# Notes on a nanobody against a Cro/Cl family transcriptional regulator

The target was a Cro/Cl family transcriptional regulator from Gammaproteobacteria, or possibly one domain of it. The structures and effects described here are a model's predictions, plausible but not tested by experiment.

Target sequence: MNDIQRAIHIIGTNRLAKACRVKHPSVNKWGKAGRLPRTEWTGETRYAEVIEQLSEGRVTVKELLRLPHRPPR

Starting nanobody sequence: QVQLQESGGGLVQAGGSLRLSCVASGRISDDYMMVWFRQAPGKERKFVAAILEDSMLYAESVKGRFTISRDNAKNTVHLQMNSLKPEDTAVYYCHSRDLKRFRDYWGKGTQVTVSS

Structure prediction before any mutation:
Amino acid sequence: MNDIQRAIHIIGTNRLAKACRVKHPSVNKWGKAGRLPRTEWTGETRYAEVIEQLSEGRVTVKELLRLPHRPPR
Amino acid sequence: QVQLQESGGGLVQAGGSLRLSCVASGRISDDYMMVWFRQAPGKERKFVAAILEDSMLYAESVKGRFTISRDNAKNTVHLQMNSLKPEDTAVYYCHSRDLKRFRDYWGKGTQVTVSS
């Protein structure tokens, strides 16, 4: 279970989607991919901060932004 | 609180290279994402590259030409820019995101001008 899936398990898809103002398919896509969108790195979105707060710190922003293995060059 | 200062900008011919540096006044730890943005006149500020721990992400337009790196002992982030094009002409901004405190910091920018 990746860190995104762990966050979804703790919080629930519906609560997470509502708090981030996204639809359920986006949350499911994040869980399947094991990563948040590139907008989290560009600063255009702050979903990771919302997720950390909803999980009461059980999943952190740093864990959520960490890519599986090293990022492509 | 962190203050950021960029340096290394200037005028260079197309095909040339520049190395930008961003020095932070406070310690930049593994909990900081460091980012370079650039802004051409009359355009929106655009993402260039980011580094978090060992992970790096690049805009497609600079992938393969630019390399982001950091030296935590010196509180410095670098952007090595090779094979420069006139389209790379912009003010380059250093940006710091404290992932623990959810705080952002911006530098004042350094001008890069690439002539053809």
């Amino acid at each position: 279970m990746n860190d995104i899936q762990r966050a979804i398990h703790i919080i629930g898809t519906n609560r997470l989607a509502k708090a981030c103002r996204v639809k359920h398919p986006s949350v499911n896509k994040w869980g399947k991919a094991g990563r948040l969108p590139r907008t989290e790195w560009t600063g255009e979105t702050r979903y990771a901060e919302v997720i950390e707060q909803l999980s009461e710190g059980r999943v952190t922003v740093k864990e959520l932004l960490r890519l599986p293995h090293r990022p492509p060059r | 609180q962190v203050q950021l200062q960029e340096s290394g900008g200037g005028l260079v011919q197309a095909g040339g290279s520049l190395r930008l540096s961003c020095v932070a006044s406070g310690r930049i730890s593994d909990d900081y994402m460091m980012v370079w943005f650039r802004q051409a006149p009359g355009k929106e500020r655009k993402f260039v590259a980011a580094i978090l721990e060992d992970s790096m992400l690049y805009a497609e337009s600079v992938k393969g030409r630019f390399t982001i790196s950091r030296d935590n002992a010196k509180n410095t982030v670098h952007l090595q820019m090779n094979s420069l094009k006139p389209e790379d002409t912009a003010v380059y901004y250093c940006h710091s995101r404290d992932l623990k405190r959810f705080r952002d910091y911006w530098g004042k920018g350094t001008q890069v001008t690439v002539s053809s």

Residues are numbered sequentially along each chain, not by an antibody numbering scheme.

The starting nanobody sat mainly against helical parts of the target. Its CDR2 residues A50, L52, S55 and L57 surrounded the target's W41, with M33 of CDR1 beside them. Two binder acids, D31 in CDR1 and E53 in CDR2, formed salt bridges with target K62. In CDR3, L99 lay against target V61, K62 and L65, F102 met E49, E52, Q53 and V61, R97 hydrogen-bonded to the backbone of E40 and W41, and D104 paired with R46. Framework residues F37 and F47 touched T42. This design was the first reference, the best version so far, against which each change was compared.

Step 1. The mutations L52V (CDR2) and F102T (CDR3) were made together. The pair was a much poorer predicted binder, and the reference stayed as it was. L52 had packed against target W41 and L65, and F102 against E49, E52, Q53 and V61. The model did not place the new side chains reliably, so no replacement contacts can be described. Both mutations removed hydrophobic bulk, which may have mattered, but the pair does not show which one did the damage.

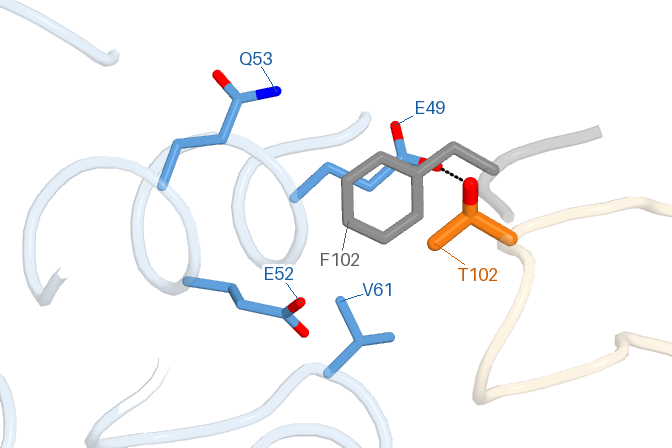
F102T, with the old side chain in gray, the new one in orange and target residues E49, E52, Q53 and V61 in blue. The close-ups each come from a single predicted structure, whose polar contacts are dashed; the discussion ignores those that don't recur across predictions.

Step 2. Next came S55G in CDR2 with L99I in CDR3. Together they were predicted to destabilize the complex strongly, so the reference was kept. S55 had rested on target W41, while L99 had packed on V61, K62 and L65. No trustworthy placement emerged for either new residue. Leucine and isoleucine are similar in size and polarity, so the contacts alone do not explain so large a loss, and it cannot be assigned to either mutation.

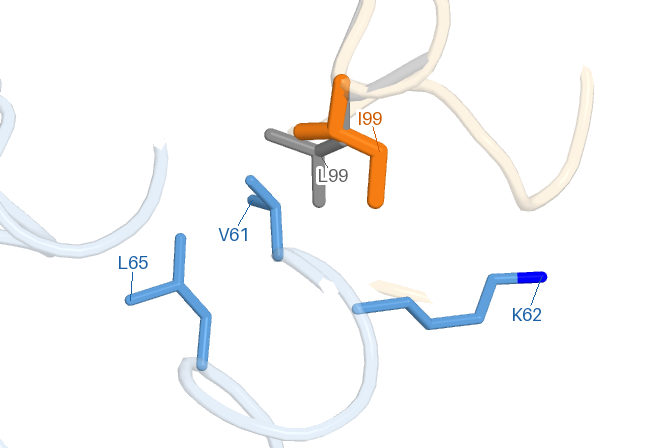
L99I beside target residues V61, K62 and L65.

Step 3. E53H changed a CDR2 acid that both packed on target K62 and formed a salt bridge with it. The mutation was predicted to be very harmful and was not carried forward. The new histidine had no dependable modelled position. A likely reason is the loss of the negative charge that had faced the lysine.

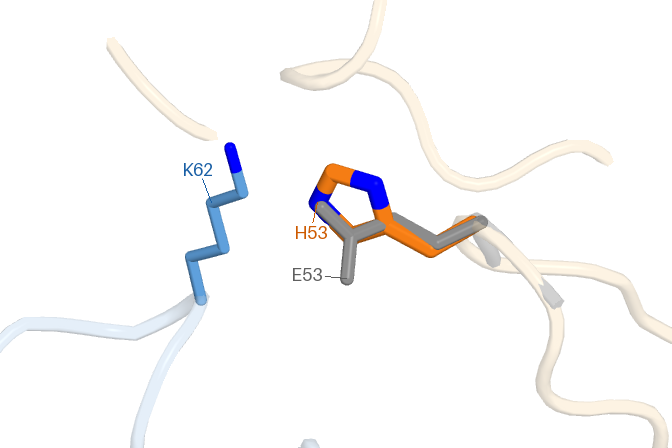
E53H near target residue K62.

Step 4. R97I and F102I, both in CDR3, were tested as a pair. Affinity was expected to fall sharply, and the reference remained unchanged. R97 had hydrogen-bonded through its side chain to the backbone of target E40 and W41, and had packed on R46 despite the like charge. F102 had covered E49, E52, Q53 and V61. The model was unsure where the two isoleucines went. Isoleucine cannot make the hydrogen bonds of arginine, which may have contributed, but the two effects cannot be separated.

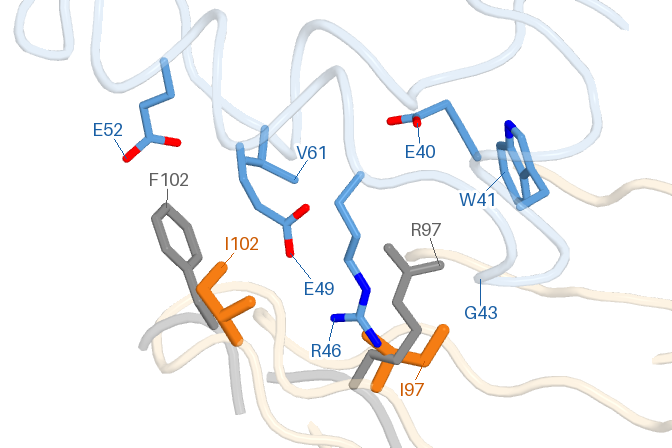
R97I and F102I, with target residues E40, W41, G43, R46, E49, E52 and V61.

Step 5. E53W put a large aromatic side chain at the CDR2 position facing target K62. It was a far poorer predicted binder, and the reference did not change. The original glutamate had paired with K62, whereas the tryptophan could not be positioned with confidence. Added bulk evidently did not make up for the missing acid in the model, which is consistent with a need for negative charge here.

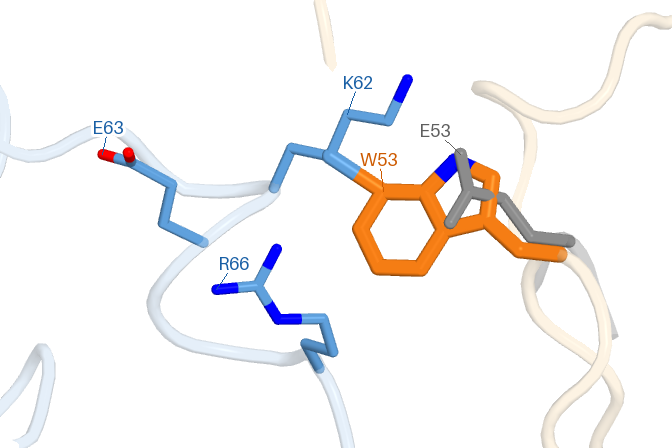
E53W near target residues K62, E63 and R66.

Step 6. E53K reversed the charge at the same position. The complex was predicted to be strongly destabilized, and the mutation was dropped. The salt bridge from E53 to target K62 could not form with a lysine, though the model gave no clear pose for the new residue. Two positive charges in this area would be expected to repel each other.

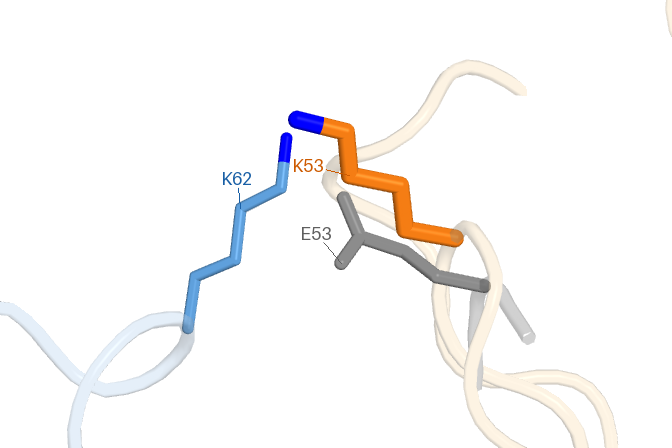
E53K near target residue K62.

Step 7. L99G, made alone, removed nearly the whole side chain from a central CDR3 position. The modelled interaction became much weaker, and the reference was retained. L99 had packed on target V61, K62 and L65, and glycine offers no side chain to fill that space. Its exact placement was uncertain, but lost hydrophobic contact is a reasonable explanation.

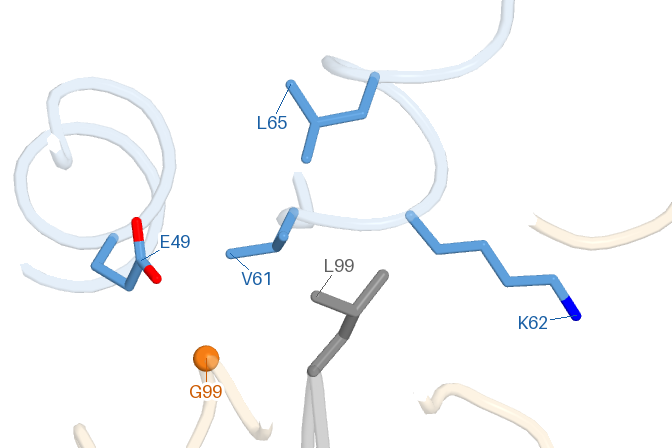
L99G beside target residues E49, V61, K62 and L65.

Step 8. D31S replaced the CDR1 acid that formed a salt bridge with target K62. It was a poorer predicted binder, and the reference stood. S31 had no lasting contact with the target. Elsewhere, the side chain of S55 gained a hydrogen bond to the backbone of L67, but this did not offset the loss. Serine carries no charge, so the missing salt bridge is the probable cause.

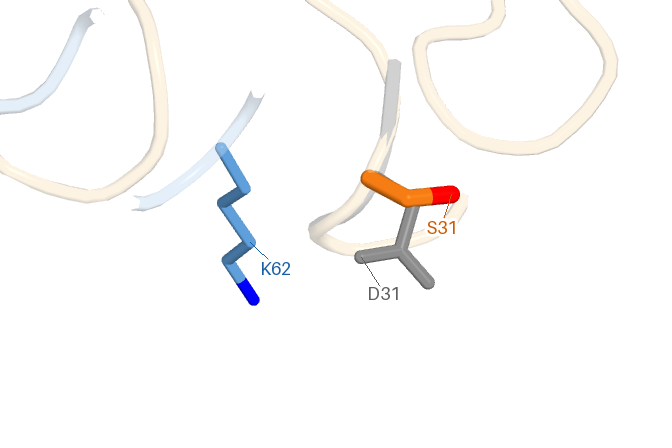
D31S near target residue K62.

Step 9. S29T in CDR1 and D104E in CDR3 were introduced together. The pair was predicted to stabilize the complex, and the design carrying both became the new reference. Residue 29 had no steady contact with the target before or after. At position 104, glutamate kept the salt bridge that aspartate had made with target R46. The listed contacts therefore do not explain the gain, and neither mutation can be credited with it alone.

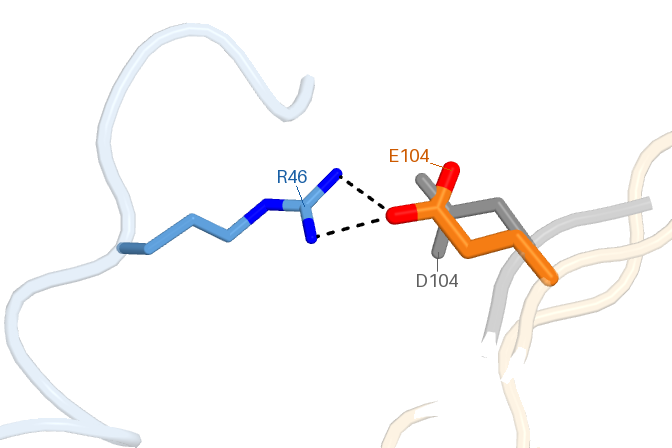
D104E beside target residue R46.

Step 10. M33Y changed a CDR1 residue that packed on target W41. It was predicted to be very harmful, so the reference was unchanged. This is a useful warning, because the tyrosine still packed on W41, added a side-chain hydrogen bond to its backbone, and was accompanied by new packing of R97 on R46. The contacts do not account for the result. Extra bulk at this position may carry a cost that they do not show.

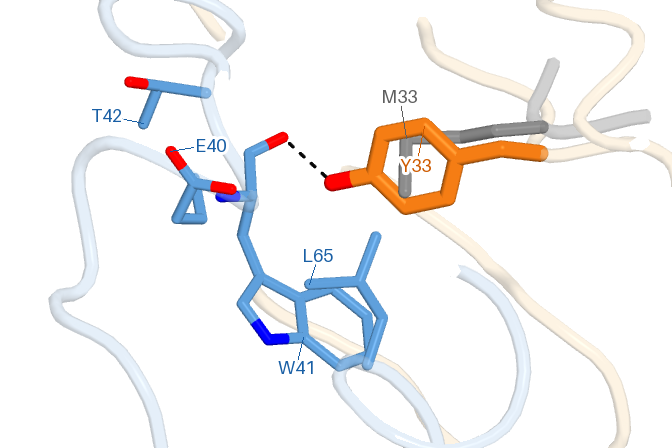
M33Y near target residues E40, W41, T42 and L65.

Step 11. A59S added a small polar group at the end of CDR2. It was predicted to be harmless, with no clear gain, and the reference was kept without it. Both alanine and serine made only marginal contact with target R38. A small change at the edge of the interface would be expected to have little effect.

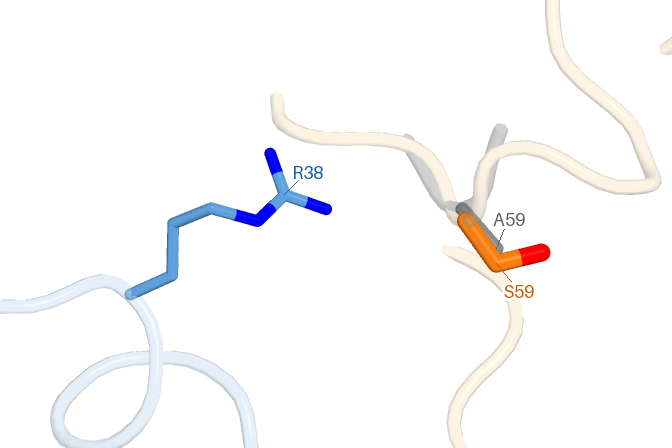
A59S near target residue R38.

Step 12. L57D placed an acid in CDR2 where leucine had packed on target R38 and W41. Affinity was expected to drop severely, and the mutation was rejected. D57 formed salt bridges with R35 and R38 and still touched W41, while F37 gained contact with T42 and F47 with R38. However, L52 and S55 lost their packing on W41, and F102 lost its contact with E52. The likely lesson is that new charge pairs did not repay the loss of hydrophobic contact around W41.

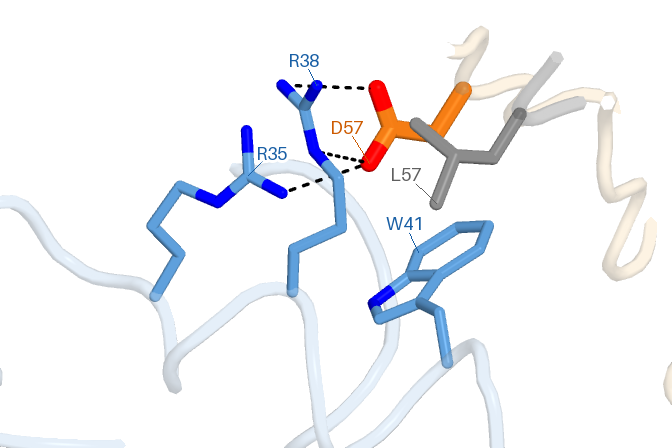
L57D near target residues R35, R38 and W41.

Step 13. R97H altered the CDR3 arginine whose side chain hydrogen-bonded to the backbone of target E40 and lay close to the like-charged R46. The mutation was predicted to be harmful, and the reference stayed in place. H97 packed on R46 and hydrogen-bonded to E49, and F102 gained contact with Q53, but S55 no longer packed on W41. The lost bond to E40 may have outweighed the new contacts.

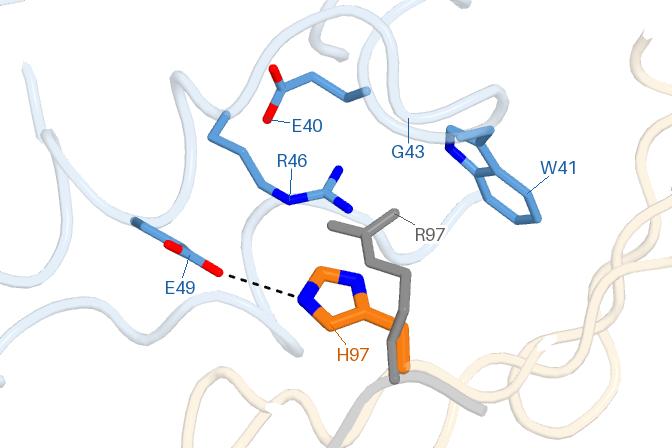
R97H near target residues E40, W41, G43, R46 and E49.

Step 14. F102L exchanged an aromatic CDR3 side chain for a smaller aliphatic one. It was a better predicted binder and became the new reference. F102 had packed on target E49, E52 and V61, and L102 kept E49 and V61 but gave up E52. Fewer contacts thus went with a better prediction. Perhaps the smaller side chain fitted beside V61 with less bulk near the acids.

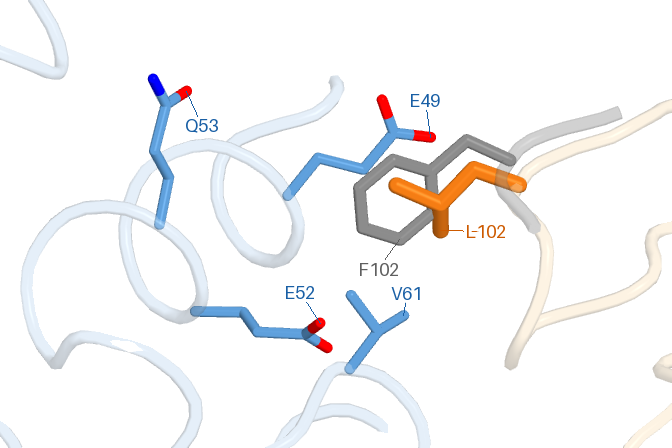
F102L beside target residues E49, E52, Q53 and V61.

Step 15. S55Q gave CDR2 a longer polar side chain. It was expected to enhance affinity, and it was carried forward in the new reference. S55 had packed on target W41 and L67. Q55 kept the contact with L67 and added a side-chain hydrogen bond to that residue's backbone, while the contact with W41 disappeared. The longer reach and hydrogen-bonding ability of glutamine probably helped.

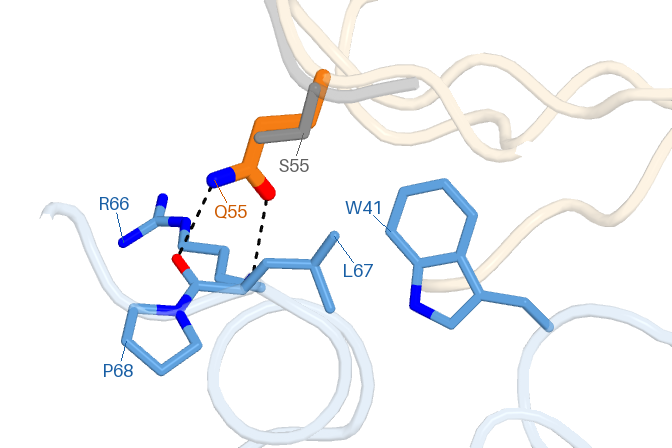
S55Q near target residues W41, R66, L67 and P68.

Step 16. L102N returned to the CDR3 position beside target E49 and V61, this time with a polar residue. The predicted effect was neutral, so the reference kept its leucine. N102 still packed on E49 but lost V61. Asparagine is polar and suits a hydrophobic neighbor less well, yet the model showed little net cost, which suggests that this position is fairly tolerant.

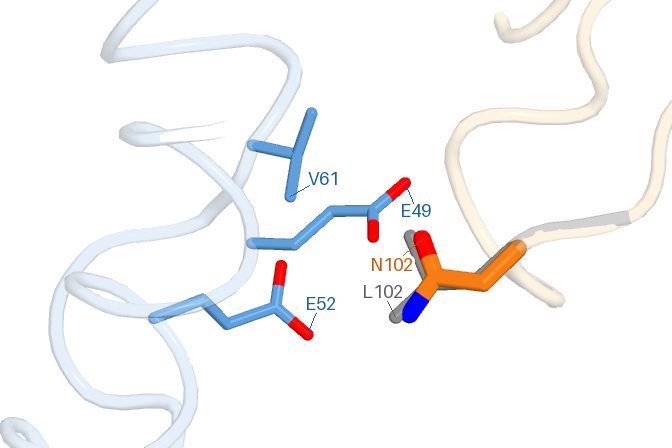
L102N beside target residues E49, E52 and V61.

The best design was therefore the reference from step 15, with S29T, D104E, F102L and S55Q. It was a far better predicted binder than the starting nanobody, and its interface was modelled with confidence.

Final nanobody sequence: QVQLQESGGGLVQAGGSLRLSCVASGRITDDYMMVWFRQAPGKERKFVAAILEDQMLYAESVKGRFTISRDNAKNTVHLQMNSLKPEDTAVYYCHSRDLKRLREYWGKGTQVTVSS

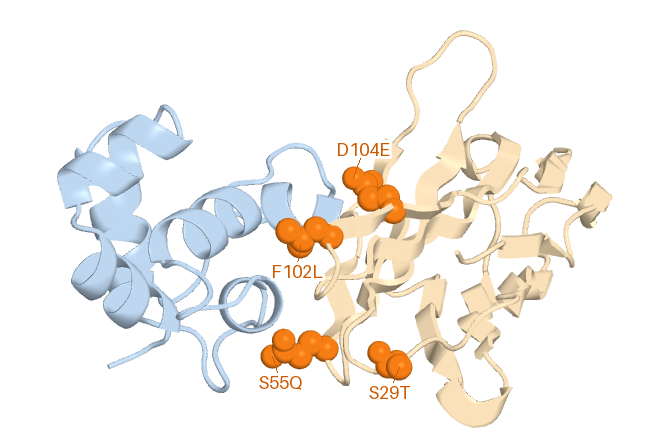
The whole final complex, with the target in pale blue, the binder in pale orange and the side chains that differ from the start as orange spheres.

What this target wants from a binder

The predictions favor acids facing target K62. At position 53, histidine, tryptophan and lysine were all strongly disfavored in place of glutamate, and at position 31 serine was poorer than aspartate. An acid also suits position 104, opposite R46. Glutamate and aspartate both made that salt bridge, but the gain seen with D104E came alongside S29T.

Around target W41, the predictions favor keeping M33 and the hydrophobic L57. Tyrosine at 33 and aspartate at 57 were both very harmful despite gaining polar contacts. L99 should keep its hydrophobic bulk against V61, K62 and L65. Glycine there was very harmful, while isoleucine was tested only alongside S55G and remains unresolved.

At position 97, arginine was preferred to histidine, probably for its hydrogen bond to the target's backbone. Position 55 favored glutamine, which can reach the backbone of L67. Position 102 was more forgiving: leucine was preferred to phenylalanine, and asparagine was about equal to leucine. Threonine and isoleucine were tried there only in harmful pairs, so neither can be judged alone.

The main things to avoid are losing the acids near K62, hollowing out the contact made by L99, and putting charge in the hydrophobic surroundings of W41. A longer list of contacts should not be taken as proof of a better binder, since several mutations gained contacts and were still predicted to be worse.